The target is the Formamidopyrimidine-DNA glycosylase catalytic domain-containing protein from Amniota.

Target sequence: MPEGPELHLASQFVNEACRALVFGGCVEKSSVSRNPEVPFESSAYRISASARGKELRLILSPLPGAQPPQEPLALVFRFGMSGSFQLVPREELPRHAHLRFYTAPSGPRLALCFVDIRRFGRWDLGGKWQPGRGPCVLQEYQQFR

Starting minibinder sequence: MDEAGKETDAKGYTMRYKLYRQPAKVGLAYLIEFSNGKSRLITAKNHKELKLKAKYAAMLAIVLELIEEANQ

All structures and outcomes described here are computed predictions, plausible but not verified by measurement.

## Leu52Phe

What happens when Leu52, on the binder's helix, becomes an aromatic residue? Leu52Phe is predicted to be deleterious. In the starting sequence, which serves as the working design, the leucine rests against Glu6 and Leu9 of a target helix. With phenylalanine the binder cannot be placed reliably, so a poor fit of the larger, flatter side chain is only an inference. Leucine stays.

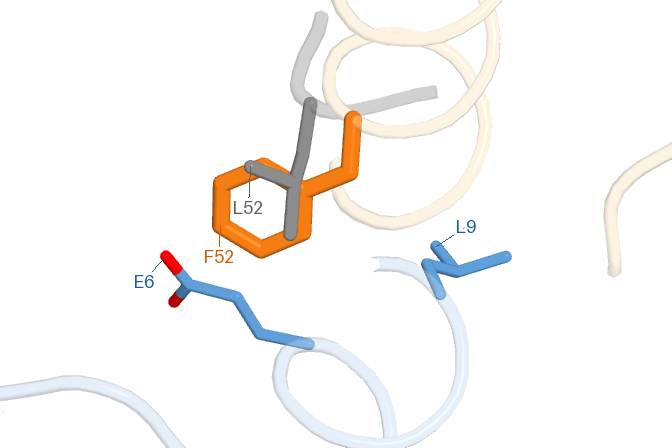
Leu52Phe, with the old side chain in gray, the new one in orange, and target residues Glu6 and Leu9 in blue. In every panel, a dashed line is a polar contact in that particular model; the text follows the consensus of the predictions, so the two can differ.

## Tyr56Leu

Can leucine stand in for the tyrosine one turn along the binder's helix? The prediction for Tyr56Leu is deleterious. Tyrosine covers the target's Leu9, Ala10 and Phe13, a hydrophobic patch that a smaller, branched side chain may cover less well. The variant yields no dependable binding geometry to check this against, and it is set aside.

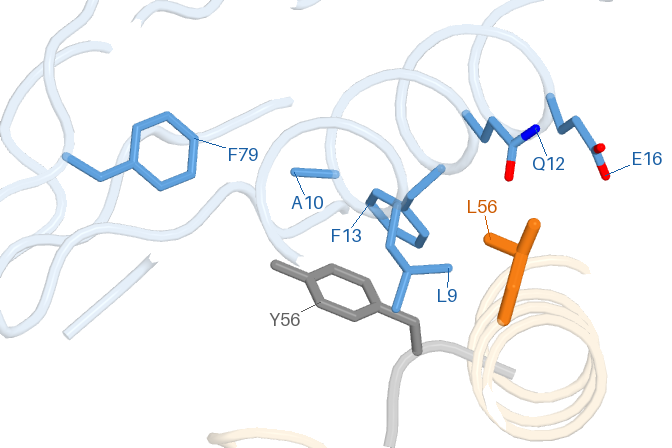
Tyr56Leu, shown with target residues including Leu9, Ala10 and Phe13.

## Ile67Met

Does a flexible side chain suit the far end of the binder's helix? Ile67Met is predicted to have a deleterious effect. Isoleucine meets the target's Leu21 and Leu87, whereas with methionine the binder's placement is uncertain. Both side chains are hydrophobic, so the stiffer, branched shape of isoleucine may be what matters. The working design keeps it.

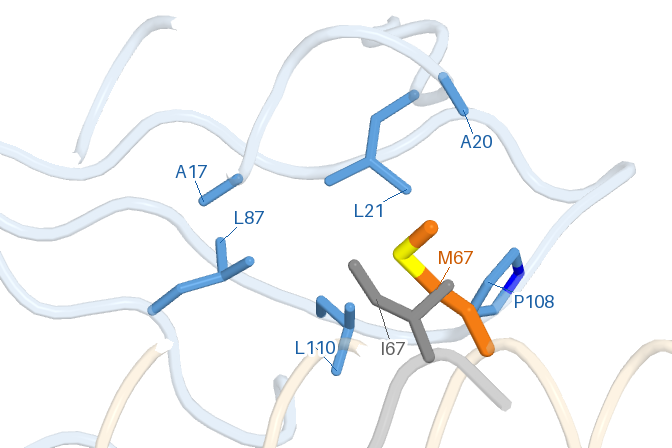
Ile67Met among target residues including Leu21, Leu87 and Leu110.

## Leu52Tyr

How does a ring bearing a hydroxyl fare at binder position 52? Leu52Tyr is predicted to be deleterious and is dropped. Tyrosine could in principle hydrogen-bond to the target's Glu6, but no trustworthy arrangement emerges to replace leucine's contacts with Glu6 and Leu9. Together with the phenylalanine result, this suggests that aromatic bulk fits poorly here.

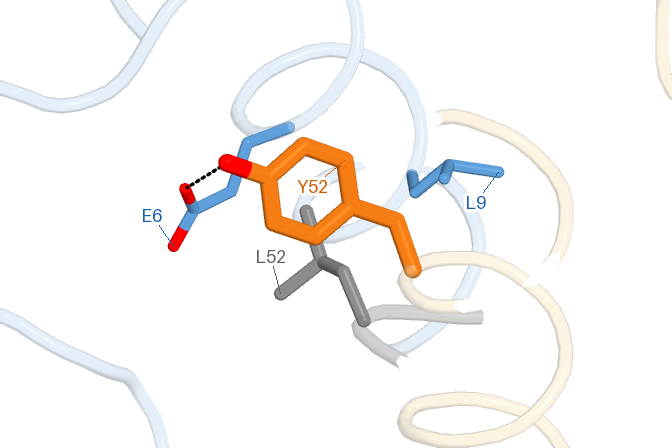
Leu52Tyr beside the target's Glu6 and Leu9.

## Tyr56Phe

Does the binder's Tyr56 need its hydroxyl? Removing it with Tyr56Phe is predicted to be neutral. The ring still lies against the target's Leu9 and Ala10, although both it and the binder's Met59 lose contact with target Phe13. Since leucine does worse here, the ring seems to be the useful part. With no clear gain, tyrosine remains.

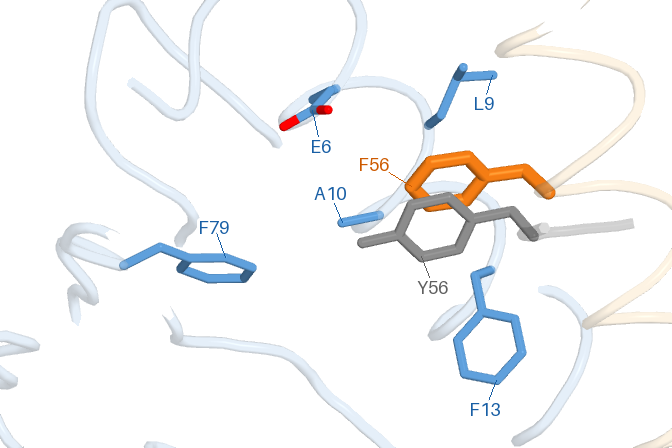
Tyr56Phe with target residues including Leu9, Ala10 and Phe13.

## Lys48His

What follows from replacing a lysine early in the binder's helix with histidine? Lys48His comes out neutral in the prediction. Neither side chain makes lasting contact with the target, which probably explains why the change in shape and charge matters so little. The substitution is not carried forward.

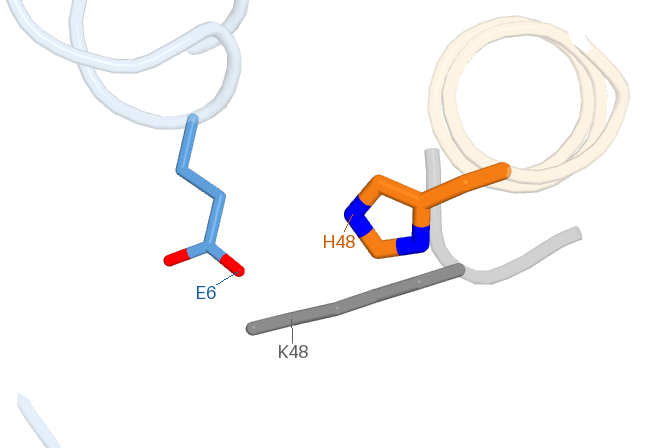
Lys48His, shown with the target's Glu6.

## Tyr13Arg

What if Tyr13, on the binder's second strand, trades its ring for a positive charge? Tyr13Arg is predicted to be beneficial. Tyrosine leans on the target's Pro89, while arginine forms a salt bridge with Glu92 in a target loop. The charge pairing appears to outweigh what is lost, including the contacts of binder Ala10 with target Pro94 and of binder Met59 with target Phe13. This variant becomes the working design.

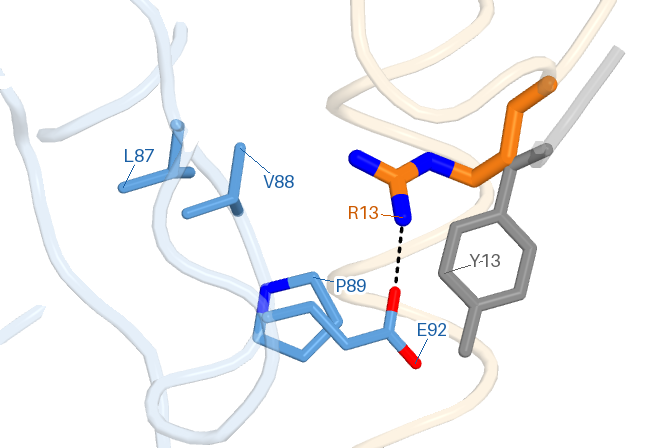
Tyr13Arg alongside the target's Leu87, Val88, Pro89 and Glu92.

## Val63Ala

How does the interface respond to a smaller side chain at position 63 of the binder's helix? Val63Ala is predicted to be strongly beneficial. Valine touches the target's Phe13, Ala17 and Leu87, and alanine retains Phe13 and Leu87. Further away, the binder's Ala10 gains a backbone hydrogen bond to target Gln86 and regains target Pro94, while the binder's Lys11 reaches target Val88.

One reading is that valine is a little too bulky, and trimming it lets the binder settle so that its loop meets the target better. Alanine also favors helices more than valine does, which may contribute. The working design now carries Tyr13Arg + Val63Ala.

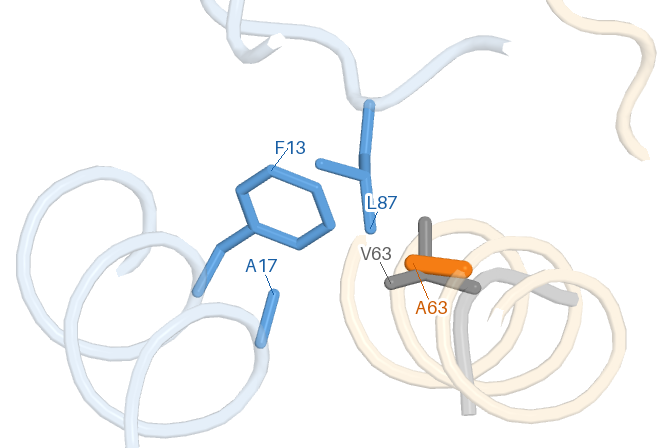
Val63Ala facing the target's Phe13, Ala17 and Leu87.

## Leu52Glu

Is there a place for a negative charge at binder position 52? Leu52Glu is predicted to be deleterious. Where leucine sits against the target's Glu6 and Leu9, glutamate only grazes them and nearby Pro5. Target Glu6 also loses the salt bridge from binder Lys55 and the hydrogen bond from binder Tyr56 that the working design now makes, and binder Met59 parts from target Phe13. Lost hydrophobic surface and repulsion between the glutamates are likely causes. Leucine is retained.

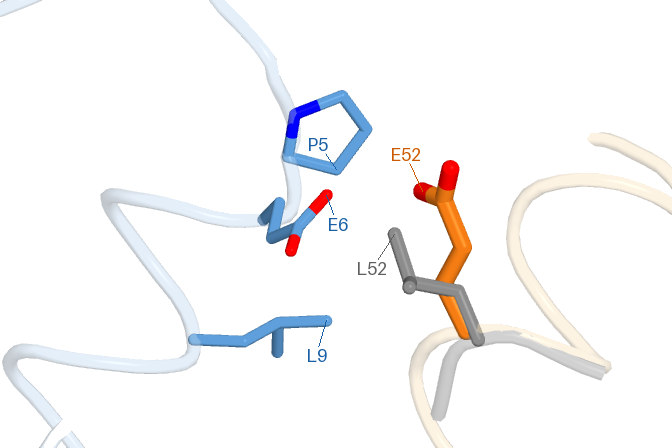
Leu52Glu near the target's Pro5, Glu6 and Leu9.

## Lys11Asn

What does a shorter, uncharged side chain do at position 11 in the binder's loop? The predicted effect of Lys11Asn is beneficial. In the working design, lysine lies along the target's Val88, Glu92, Leu93 and Pro94. Asparagine exchanges these contacts for a hydrogen bond to the backbone of Glu92. A short, well-placed polar group may cost less to hold still than a long, flexible lysine. The substitution joins the working design.

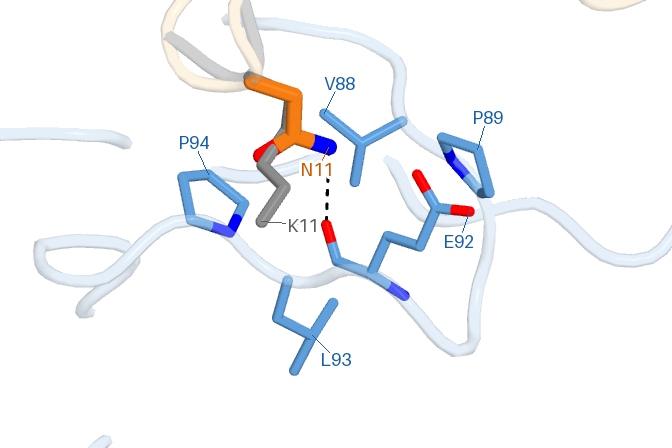
Lys11Asn with the target's Val88, Pro89, Glu92, Leu93 and Pro94.

## Lys53Val

Does it matter whether position 53 of the binder's helix is charged or hydrophobic? Lys53Val is predicted to be neutral. Both residues touch the target's Leu9, lysine presumably through the hydrocarbon part of its side chain. The charge therefore seems dispensable, but valine adds nothing evident and lysine stays.

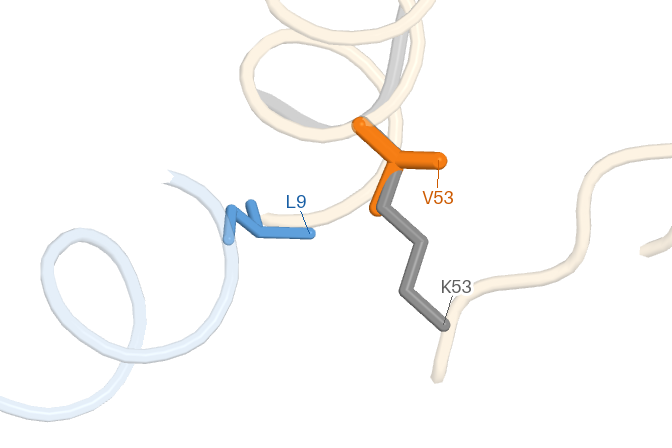
Lys53Val next to the target's Leu9.

## Tyr56Phe in a new context

Now that the binder's Tyr56 hydrogen-bonds to the target's Glu6, does its hydroxyl count? Once more, Tyr56Phe is predicted to be neutral. Phenylalanine gives up the bond but still rests against target Glu6, Leu9 and Ala10. The bond may bring little net benefit because water can also satisfy these polar groups. The working design keeps tyrosine.

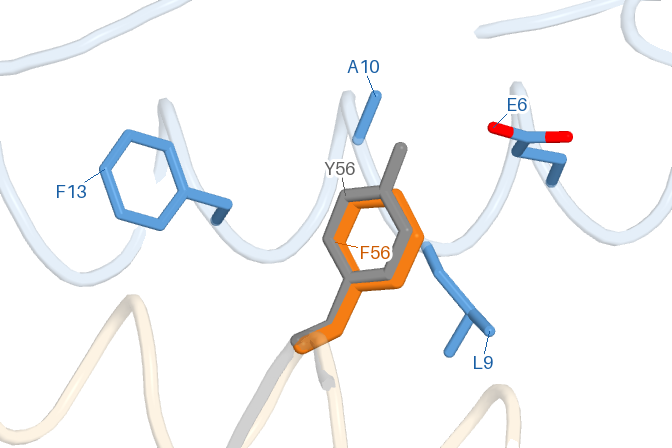
Tyr56Phe with the target's Glu6, Leu9, Ala10 and Phe13.

## Asn11Val

Can hydrophobic contact replace the hydrogen bond at binder position 11? Asn11Val gives a neutral prediction. The bond to the backbone of target Glu92 disappears, and valine instead meets target Val88 and Pro94. Binder Ala10 also gains packing against target Gln86, as does binder Leu66 against target Leu87. These gains seem to balance the loss, suggesting that compact residues can serve here in different ways. Asparagine is kept.

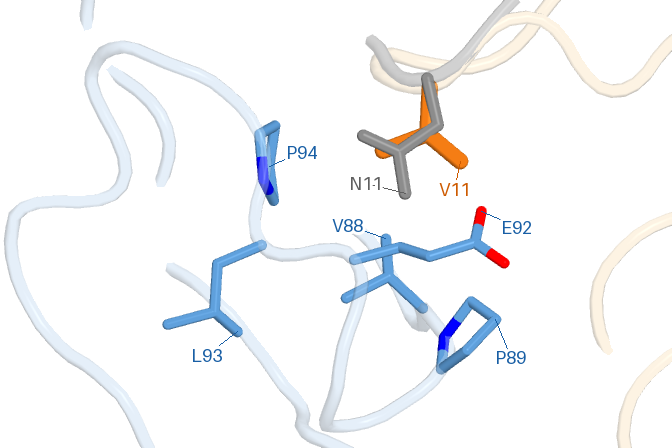
Asn11Val among target residues including Val88, Glu92 and Pro94.

## Asp9Asn

What comes of removing the negative charge at Asp9, on the binder's first strand? Asp9Asn is predicted to be neutral and is not adopted. Aspartate only brushes the target's Gln86 and Leu87, and asparagine is just as glancing, though it extends to Val88. New contacts of binder Ala10 with target Val115 and of binder Asn11 with target Val88 bring no evident advantage.

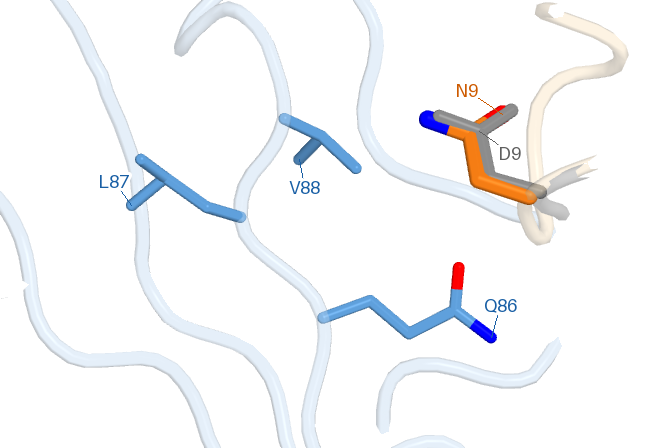
Asp9Asn beside the target's Gln86, Leu87 and Val88.

## Leu60Met

How does methionine fare at position 60, midway along the binder's helix? For Leu60Met, the prediction is neutral. Methionine reaches the same target residues as leucine: Phe13, Glu16 and Ala17. Elsewhere, binder Tyr56 picks up target Phe13 while binder Ile67 loses target Leu21. The site appears to accept either of these similarly sized hydrophobic residues, and leucine remains.

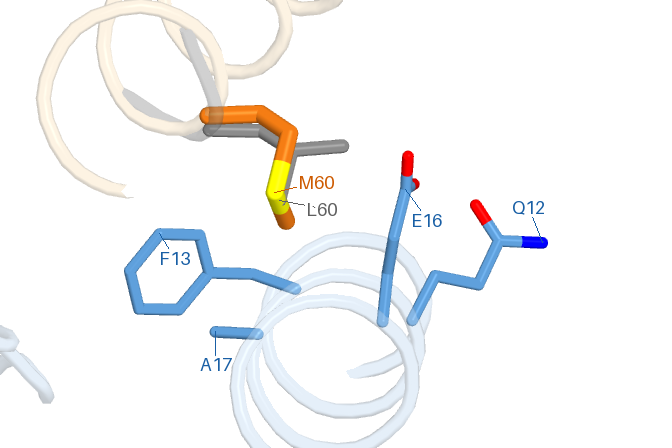
Leu60Met opposite the target's Gln12, Phe13, Glu16 and Ala17.

## Tyr56Leu in a new context

With Tyr13Arg + Val63Ala + Lys11Asn in place, can binder position 56 do without a ring? Tyr56Leu is again predicted to be deleterious. Leucine keeps contact with the target's Leu9 but shifts from Glu6 and Ala10 to Gln12 and Phe13. Target Glu6 loses both its hydrogen bond from this position and its salt bridge with binder Lys55. Because phenylalanine also lacks the hydrogen bond and is tolerated, the missing ring is the likelier cause. Tyrosine stays.

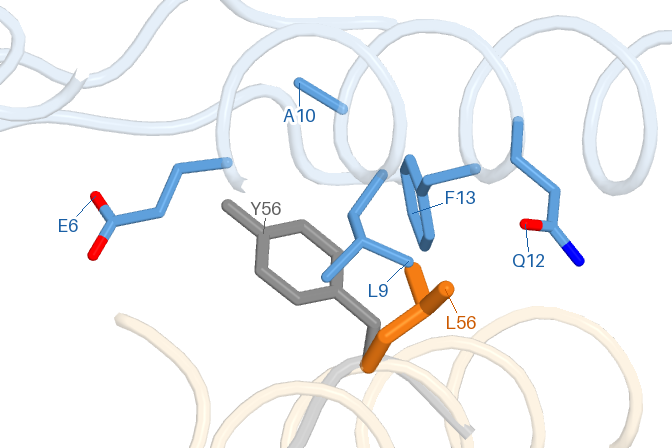
Tyr56Leu with the target's Glu6, Leu9, Ala10, Gln12 and Phe13.

## What the predictions favor

The best design overall carries Lys11Asn + Tyr13Arg + Val63Ala. It is predicted to be far better than the starting design, and its interface is modelled with confidence.

Final sequence: MDEAGKETDANGRTMRYKLYRQPAKVGLAYLIEFSNGKSRLITAKNHKELKLKAKYAAMLAIALELIEEANQ

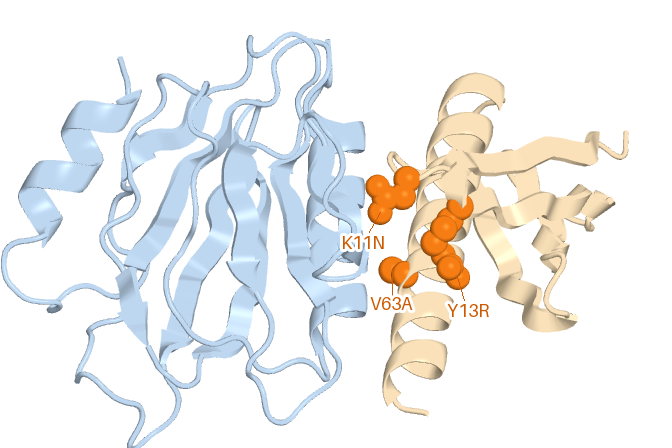
The whole final complex, with the target in pale blue, the binder in pale orange and the side chains that differ from the start as orange spheres.

The predictions favor a binder helix with a carefully sized hydrophobic face. Against the target's Glu6, Leu9 and Ala10, they prefer leucine at binder position 52 and an aromatic ring at 56. Around target Phe13, position 60 takes leucine or methionine, and position 63 does far better with alanine than valine. Isoleucine suits position 67, against target Leu21, Leu87 and Leu110. The binder's Met59, Leu66 and Ala70 extend this face, though no variant tests them.

Polar contacts border the hydrophobic face. Binder Arg40 and Lys55, also untested, pair with target Glu16 and Glu6 respectively, and the backbone of binder Ala10 bonds to target Gln86. Binder position 11 favors a compact residue, asparagine or valine. Position 13 favors arginine over tyrosine, although its salt bridge to target Glu92 is not among the final design's steady contacts. Binder positions 9, 48 and 53 are indifferent to the substitutions tried.

In the binder, the predictions argue against aromatic or acidic residues at 52, loss of the ring at 56, valine's extra bulk at 63 and methionine at 67.